User: The target is a transcriptional repressor from a Porphyromonadaceae bacterium: MEDPVIIQKLEHREIKPTAMWILVLKTLLKQTYAISVNDLENILDRADRITLFRTLKTFEQHGLVHRIDDGTGVMKYALTREAYHSAPERFHIHFFCTQCEKTYCILNSAIPDFKLPVNFRMDDVSVVMKGICDNCNHQSRQKINASDKSAP
The starting binder is a nanobody, numbered sequentially along its chain: QVQLQESGGGLVQAGGSLRLSCAASGGTSSIKAMAWFRQAPGKAREFAAGIITTNSMTDYEDSVKGRFTISRDNAKNTMYLQMNSLKPEDTAVYYCAAKDEPVNIFYIDADLEWYWGKGTQVTVSS

A model of the two together, with the target as the first chain:
């Protein structure tokens, strides 16, 4: 039922829909955090890893996804917001949870103005914060409360 | 099944504020995303604001960003849209929508399979 929408999104980015590209975009549309090629391979258990990497590369080249270096040594990918206008206006902050190792796109946060040396031109900026996500923070609060209870 | 009831629409002067509510019932634990869409006269139903219920991530259409705030009260299964600094171009029928499958916050789209409310009219006079 959602395949026509997926095909339309590929065509809007000038990507001719193939069965593999439809499948990959459909999978990405269900993710609420950034994923690696390995994660995608695990979800699509019969998809070839090289084919998945080439698909993500094509999606990146056409602006459908963006690549995230979250400091783990493993590149992750997330869908690019459709309302992007230009590279200097990419105001996404990424958050790496050190407990569950998921990387989230943090929306609606202002990125500070960066001052550059004379004649430096900014083409892109990437901000990665590290810490504990909402889900893991709730688990940490539950563990702290349990520790307090264990002090008879 | 999931049922949605909007309220809070009405007539307001430009620069004013309204708060829309969307009460959800029936199978609400399965809801993974909620959104407000709006349909101006003669136009398609378009995304205004969305929220992912599992991690509270939100996104907004560019023309409403900074003026509208989406929120959710988990205890009441109710989503809100606080609309400030209203303009005549915000005049539309506002629809609450819910989805029982995960969706990426950047790709909330009216053509996906949503449960829909009946809509509430917002009219902003100049």
């Amino acid at each position: 039922m959602e395949d026509p929408v997926i095909i339309q999104k590929l065509e809007h980015r000038e990507i001719k829909p193939t069965a593999m590209w439809i499948l990959v975009l459909k999978t990405l549309l269900k993710q609420t955090y950034a994923i690696s090629v390995n994660d995608l391979e695990n979800i699509l258990d019969r998809a070839d890893r090289i084919t998945l990497f080439r698909t993500l590369k094509t999606f990146e080249q056409h602006g459908l996804v963006h690549r995230i270096d979250d400091g783990t040594g493993v590149m992750k990918y997330a869908l690019t917001r459709e309302a992007y206008h230009s590279a200097p206006e990419r105001f996404h902050i990424h958050f790496f949870c050190t407990q569950c190792e998921k990387t989230y796109c943090i929306l609606n946060s202002a990125i500070p103005d960066f001052k550059l040396p004379v004649n430096f031109r900014m083409d892109d900026v990437s901000v990665v914060m590290k810490g504990i996500c909402d889900n893991c923070n709730h688990q940490s609060r539950q563990k702290i409360n349990a520790s307090d209870k264990s002090a008879p | 099944q999931v049922q949605l009831q909007e309220s809070g629409g009405g007539l307001v002067q430009a620069g004013g504020s309204l708060r829309l509510s969307c009460a959800a019932s029936g199978g609400t634990s399965s809801i993974k995303a909620m959104a407000w869409f709006r349909q101006a006269p003669g136009k398609a139903r378009e995304f205004a604001a969305g929220i992912i219920t599992t991690n509270s991530m939100t996104d907004y259409e560019d023309s409403v960003k900074g003026r509208f705030t989406i929120s959710r009260d988990n205890a009441k299964n109710t989503m809100y849209l606080q609309m400030n600094s209203l303009k005549p171009e915000d005049t539309a029928v506002y629809y609450c929508a819910a989805k029982d499958e995960p969706v990426n916050i950047f790709y909330i789209d009216a053509d996906l399979e949503w449960y829909w409310g009946k809509g509430t009219q917002v009219t902003v006079s100049s």

Expert: All structures and binding effects here are computed rather than measured, and may be mistaken.

User: The binder's Pro102, in the CDR3 loop, rests against target Lys30. Is changing proline 102 to leucine favourable or unfavourable?

Expert: Unfavourable, by prediction, so the starting design remains the incumbent. No reliable binding arrangement emerges. Proline's rigid ring may hold the loop in a shape that leucine cannot maintain.

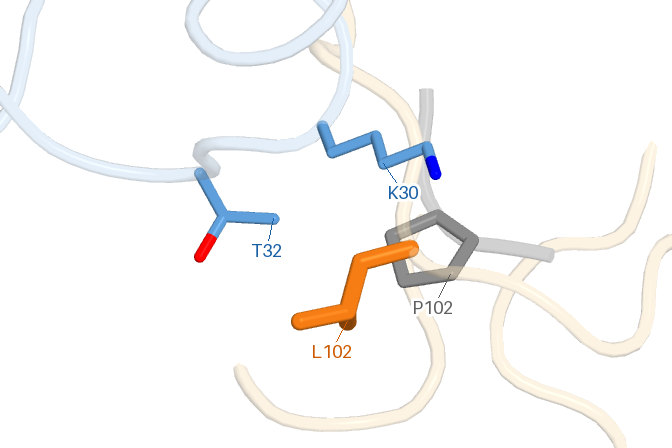
Proline 102 to leucine near Lys30 and Thr32, with the old side chain gray, the new orange and target residues blue. The close-ups each come from a single predicted structure, whose polar contacts are dashed; a bond that most other predictions lack is treated as absent in the text.

User: Could asparagine 55 to serine, phenylalanine 106 to tyrosine and leucine 112 to alanine together cost the binder some grip? Asn55, in CDR2, grazes target Thr32 and Tyr104. In CDR3, Phe106 contacts target Leu79, Thr80, Arg81, Cys105 and Leu107, while Leu112 meets target Val5.

Expert: Yes, the predicted grip loosens greatly, and the mutant's placement is uncertain. Tyrosine's added hydroxyl might crowd its site, but any of the changes could be responsible.

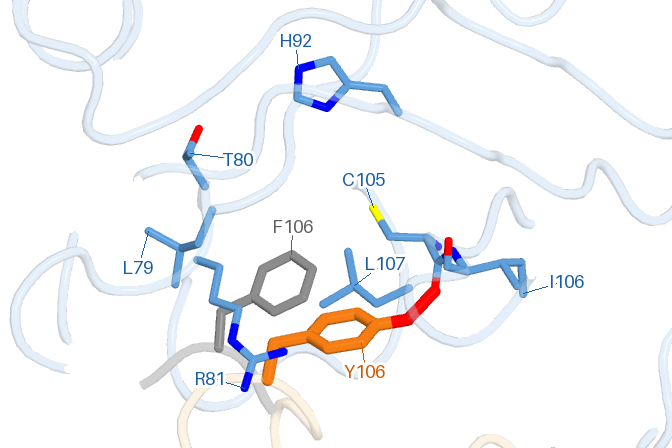
Phenylalanine 106 to tyrosine among target Leu79, Arg81, Cys105 and Leu107.

User: If we swap in lysine 99 to arginine, phenylalanine 106 to proline and aspartate 111 to methionine, all in CDR3, does the binder hold differently? Lys99 has no steady partner, Phe106 sits as before, and Asp111 brushes target Val5 and Gln8.

Expert: Yes, it is predicted to lose much of its hold, with no dependable fit. Proline could bend the loop unsuitably, though it is not tested alone.

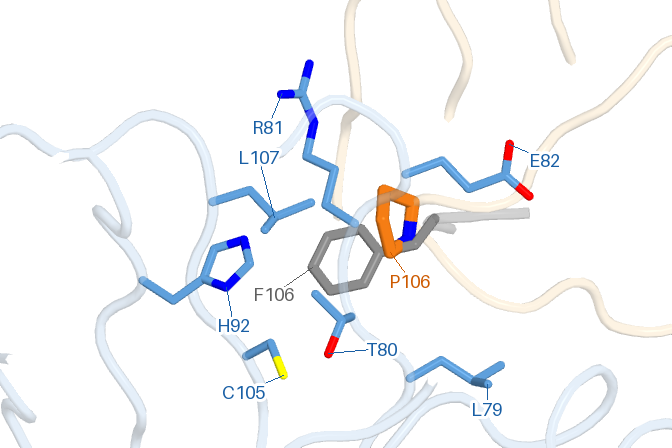
Phenylalanine 106 to proline, overlaid on the earlier complex near target Leu79, Arg81 and Leu107.

User: Were the binder to carry proline 102 to tyrosine, at the contact with target Lys30, how would it fare?

Expert: Likely far worse than the incumbent. The model cannot place it with confidence. Both larger replacements suffer, suggesting that proline's compactness or stiffness matters.

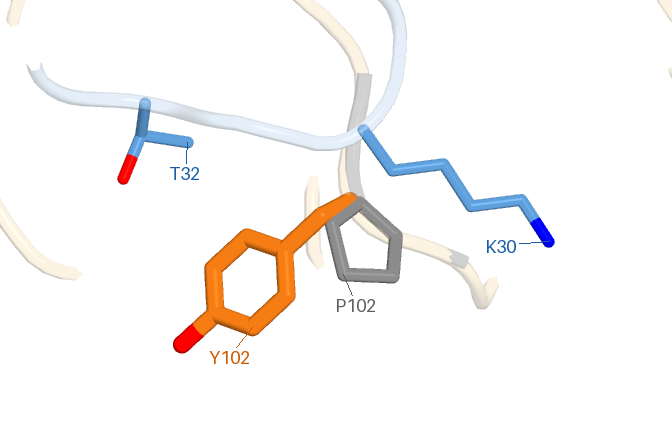
Proline 102 to tyrosine, overlaid on the earlier complex beside target Lys30 and Thr32.

User: Asn104 in CDR3 pairs backbones with target Leu29, lies against Leu29 and Leu79, and hydrogen-bonds to Gln31's backbone. Does asparagine 104 to threonine retain, exceed or fall short of the incumbent's binding?

Expert: It falls far short in the prediction, with no convincing arrangement. Threonine is shorter and branches near the backbone, so it probably cannot reproduce those bonds.

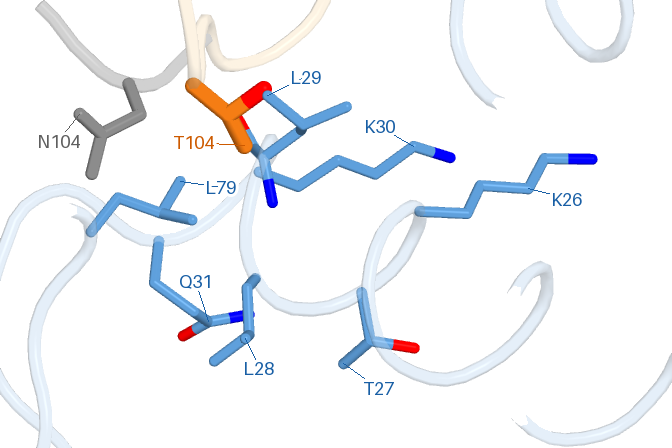
Asparagine 104 to threonine, overlaid on the earlier complex near target Leu29, Gln31 and Leu79.

User: Would threonine 54 to glutamate, lysine 99 to arginine and phenylalanine 106 to glycine be worth keeping? Thr54 in CDR2 skims target Asn135, Lys99 lacks a partner, and Phe106 has its broad contact around target Arg81.

Expert: Yes, predicted binding improves greatly, and this mutant becomes the incumbent. Glu54 hydrogen-bonds to target Thr32 and forms a salt bridge with Lys102. Arg99 stays unpartnered, and Gly106 only grazes target Arg81, Glu82 and Leu107. Binder Met57 and Tyr107 gain packing on target Ile106 and Thr80 respectively, while binder Asp109 loses its bridge to Lys9. The new charge pair and a more pliable loop may both help.

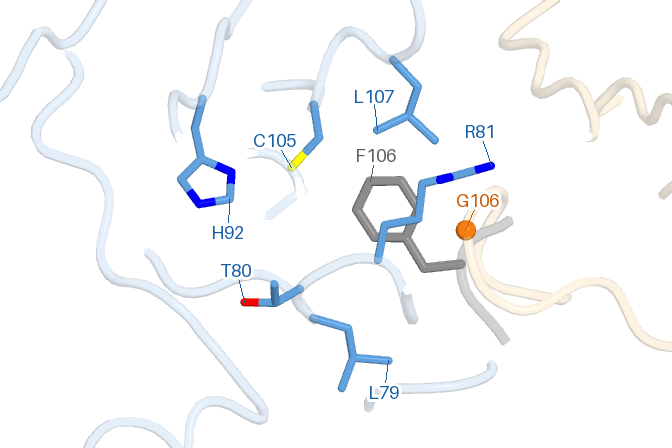
Phenylalanine 106 to glycine near target Leu79, Arg81, Cys105 and Leu107.

User: Ser56 in CDR2 hydrogen-bonds to target Asp134. Is serine 56 to glycine favourable or unfavourable?

Expert: Neither; it looks neutral in the prediction, and the incumbent stays. Glycine hardly reaches Asp134, so that bond seems dispensable.

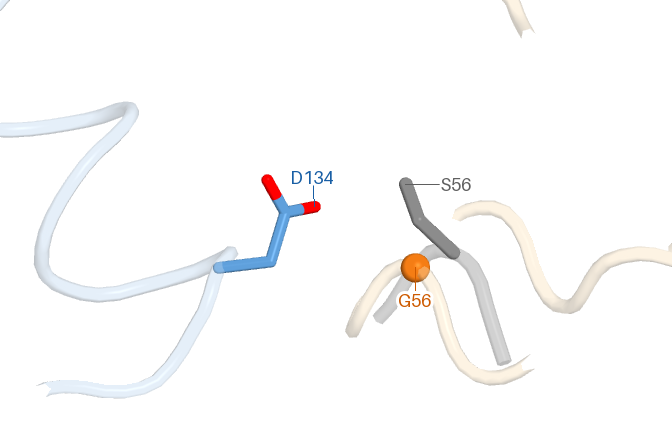
Serine 56 to glycine beside target Asp134.

User: Could isoleucine 52 to histidine, isoleucine 105 to histidine and tyrosine 107 to serine cost some grip? Ile52 in CDR2 touches target Thr32. In CDR3, Ile105 touches target Leu107, and Tyr107 contacts Lys9, Leu29, Leu79, Thr80 and Glu82, bonding to Thr80's backbone.

Expert: Yes, the modelled grip loosens sharply, leaving no trustworthy fit. Losing the ring and making the isoleucine contacts polar are both plausible causes.

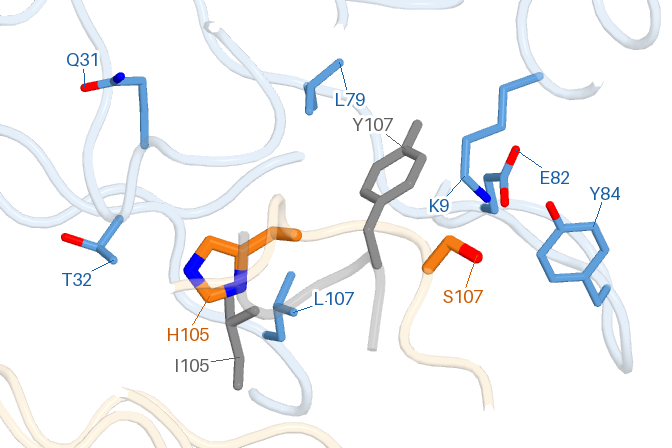
Tyrosine 107 to serine and isoleucine 105 to histidine, overlaid on the earlier complex near target Lys9, Leu79 and Leu107.

User: With methionine 57 to isoleucine, tyrosine 107 to valine and leucine 112 to lysine, does it hold differently? Met57 in CDR2 lies against target Tyr104 and Ile106, Tyr107 sits as before, and Leu112 now just brushes target Met1.

Expert: Yes, its predicted hold is much weaker and its placement uncertain. Again the ring at 107 is gone, a suggestive pattern that these combined changes cannot confirm.

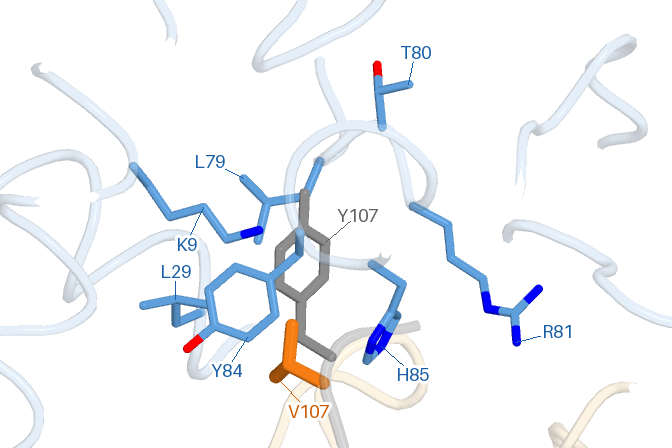
Tyrosine 107 to valine among target Lys9, Leu29, Leu79 and Thr80.

User: How would it fare carrying asparagine 55 to lysine, serine 56 to valine and proline 102 to aspartate? Asn55 now bonds to target Thr32's backbone and touches Tyr104, Ser56 bonds to target Asp134, and Pro102 meets target Lys30.

Expert: Likely worse than the incumbent. Lys55 and Val56 only skim target Asp134, and Asp102 rests on target Thr32. Binder Glu101 and Asp109 gain salt bridges to Lys30 and Lys9, but binder Met57 and Tyr60 lose their packing on target Tyr104, Ile106 and Asn108. The new bridges apparently cannot offset the loosening around CDR2.

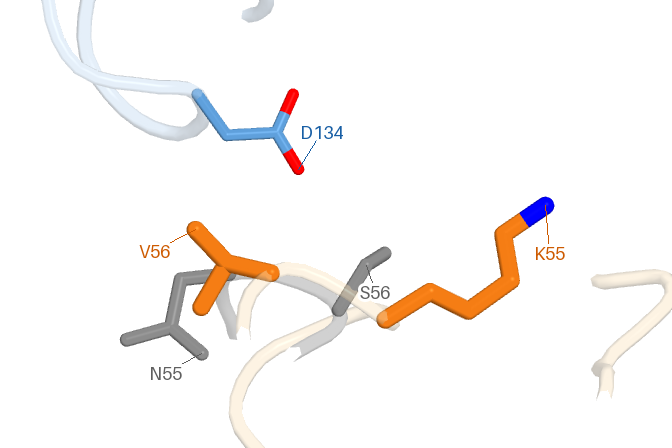
Asparagine 55 to lysine and serine 56 to valine near target Asp134, with the old binder overlaid on the new complex.

User: Does serine 56 to glutamate with aspartate 59 to phenylalanine and isoleucine 105 to valine retain, exceed or fall short of the incumbent's binding? Ser56 bonds to target Asp134. Asp59 in CDR2 salt-bridges target Arg81, bonds to Asn108 and, like Ile105, touches target Leu107.

Expert: It is predicted to fall far short, with no reliable arrangement. Removing Arg81's acidic partner could hurt, as could placing another acid beside Asp134.

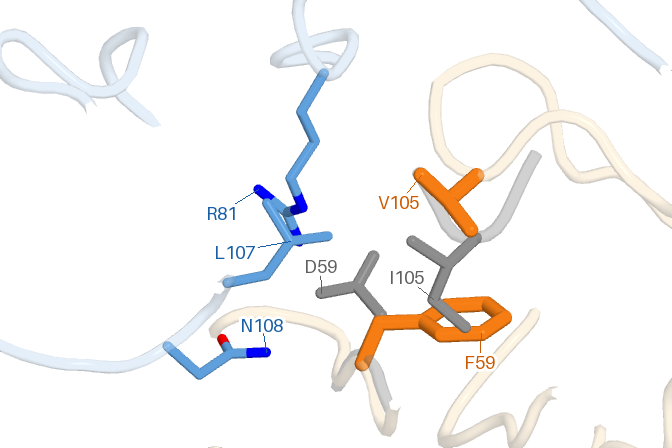
Aspartate 59 to phenylalanine and isoleucine 105 to valine, overlaid on the earlier complex near target Arg81, Leu107 and Asn108.

User: Would tyrosine 107 to histidine be worth keeping? This is the ring among target Lys9, Leu29, Leu79, Thr80 and Glu82.

Expert: Yes, predicted binding improves, making this the incumbent. Histidine keeps most of the packing and the bond to Thr80's backbone, and adds a hydrogen bond to Lys9. Binder Arg99 now salt-bridges target Glu2, while binder Val103 and Leu112 meet Leu29 and Glu2 respectively. A smaller polar ring seems to suit this partly greasy, partly charged site.

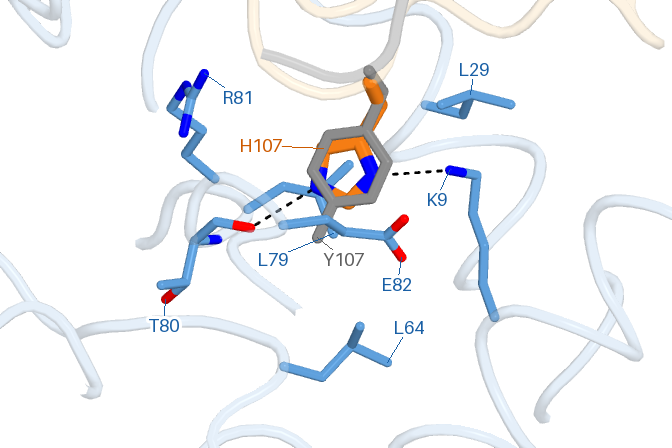
Tyrosine 107 to histidine among target Lys9, Leu29, Leu79 and Glu82.

User: Is methionine 57 to leucine, against target Tyr104 and Ile106, favourable or unfavourable?

Expert: Favourable, by prediction, and it joins the incumbent. Leucine keeps only the Tyr104 contact, so the contacts do not explain the gain.

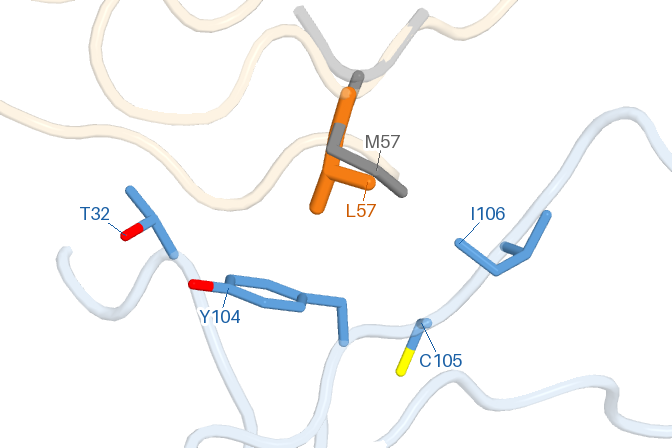
Methionine 57 to leucine near target Tyr104 and Ile106.

User: Could serine 56 to lysine cost some grip, given that serine touches and bonds to target Asp134?

Expert: No, the expected grip stays about the same, and serine remains. Lysine salt-bridges Asp134, and binder Glu113 gains contact with target Met1. As with glycine, this position seems to contribute little.

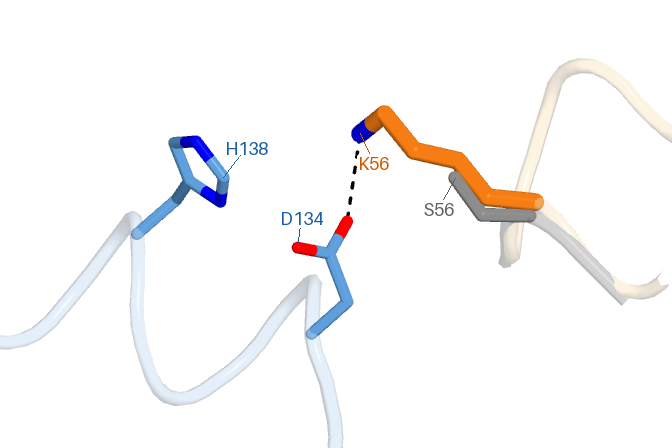
Serine 56 to lysine near target Asp134 and His138.

User: With leucine 57 to isoleucine, aspartate 59 to tyrosine and glycine 106 to phenylalanine, does it hold differently? Leu57 touches target Tyr104, Asp59 bridges target Arg81 and touches Leu107, and Gly106 now pairs backbones with target Glu82.

Expert: Yes, it loses much of its predicted hold. Ile57 adds target Ile106, Tyr59 trades the salt bridge for a hydrogen bond, and Phe106 lies against target Arg81, Cys105 and Leu107 without the Glu82 bond. Binder Asn55, Ser56 and Tyr60 also lose contacts with Thr32, Asp134 and Arg81 respectively. Extra bulk seems a poor substitute for those polar links.

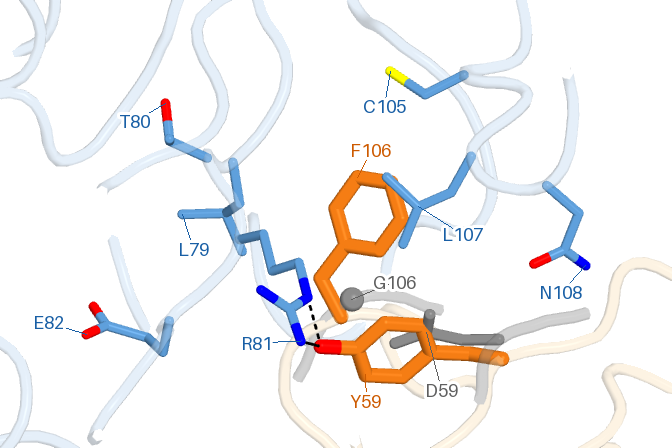
Glycine 106 to phenylalanine and aspartate 59 to tyrosine around target Arg81, Glu82 and Leu107.

User: How would it fare carrying aspartate 59 to asparagine, arginine 99 to asparagine and valine 103 to glycine? The old residues respectively bridge target Arg81, bridge target Glu2 and touch target Leu29.

Expert: Likely far worse than the incumbent, with no confident placement. The mutant removes charge pairing and greasy packing together, so the blame cannot be divided.

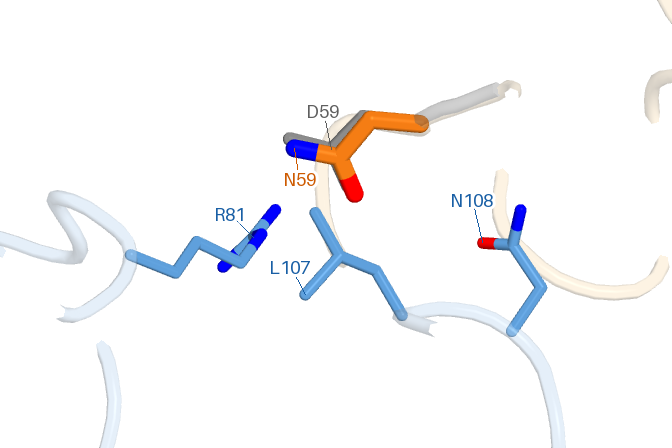
Aspartate 59 to asparagine, overlaid on the earlier complex near target Arg81, Leu107 and Asn108.

User: Does glycine 106 to phenylalanine alone, at the backbone bond to target Glu82, retain, exceed or fall short of the incumbent's binding?

Expert: It falls far short in the prediction. The ring contacts target Arg81, Cys105 and Leu107, but the Glu82 bond disappears and binder Ile105 leaves Leu107. This isolates glycine's value: lacking a side chain, it probably lets the loop settle closer.

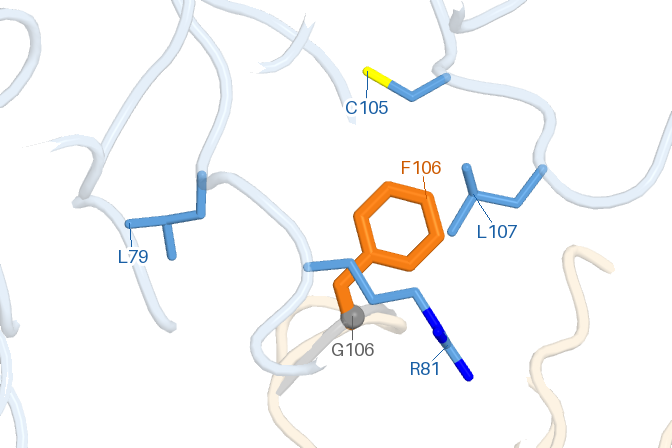
Glycine 106 to phenylalanine among target Leu79, Arg81, Cys105 and Leu107.

User: Would valine 103 to leucine, at CDR3's contact with target Leu29, be worth keeping?

Expert: Not especially; predicted binding barely changes, so valine stays. Leucine makes the same contact, and its extra carbon apparently adds little.

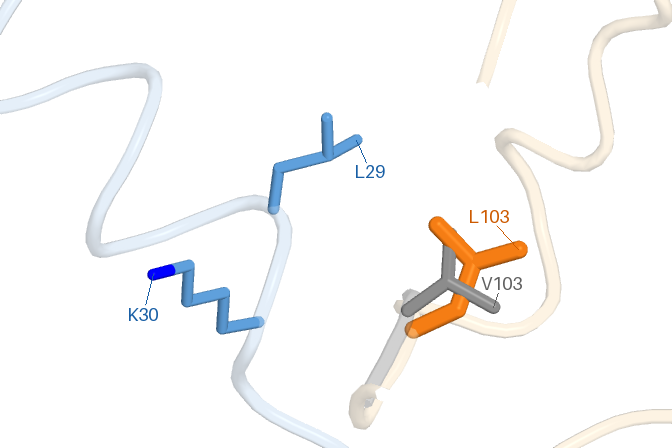
Valine 103 to leucine beside target Leu29 and Lys30.

User: Which design is best overall, and what does this target want?

Expert: The best carries threonine 54 to glutamate, methionine 57 to leucine, lysine 99 to arginine, phenylalanine 106 to glycine and tyrosine 107 to histidine. Its interface is modelled confidently, and its predicted binding far exceeds the starting design's.

Its sequence is: QVQLQESGGGLVQAGGSLRLSCAASGGTSSIKAMAWFRQAPGKAREFAAGIITENSLTDYEDSVKGRFTISRDNAKNTMYLQMNSLKPEDTAVYYCAARDEPVNIGHIDADLEWYWGKGTQVTVSS

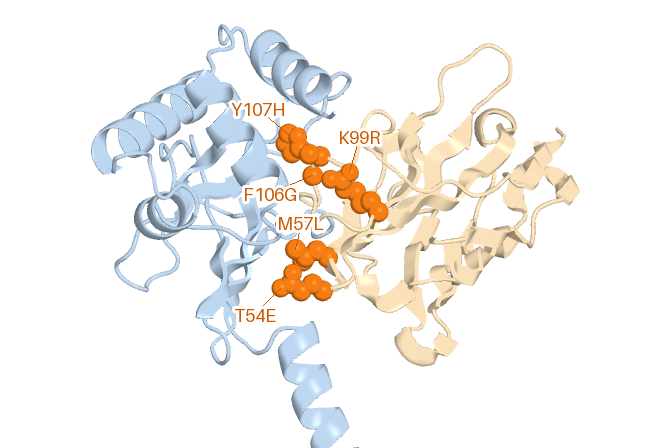
The final complex, with the target pale blue, the binder pale orange and changed side chains as orange spheres.

The predictions favor a closely fitted CDR3: proline at 102 against target Lys30, asparagine at 104 bonding to the backbone of Leu29 and Gln31, glycine at 106 beside Glu82, and histidine at 107 among Lys9, Leu29 and Leu79. In CDR2, they favor leucine at 57 against target Tyr104.

Complementary charges also appear useful, though never tested singly: binder Glu54 with target Lys102, Asp59 with Arg81, and Arg99 with Glu2. Position 56 tolerates glycine or lysine, and 103 tolerates leucine. The predictions argue against bulk at 102 or 106 and threonine at 104 and, less certainly, against losing the ring at 107 or the acid at 59.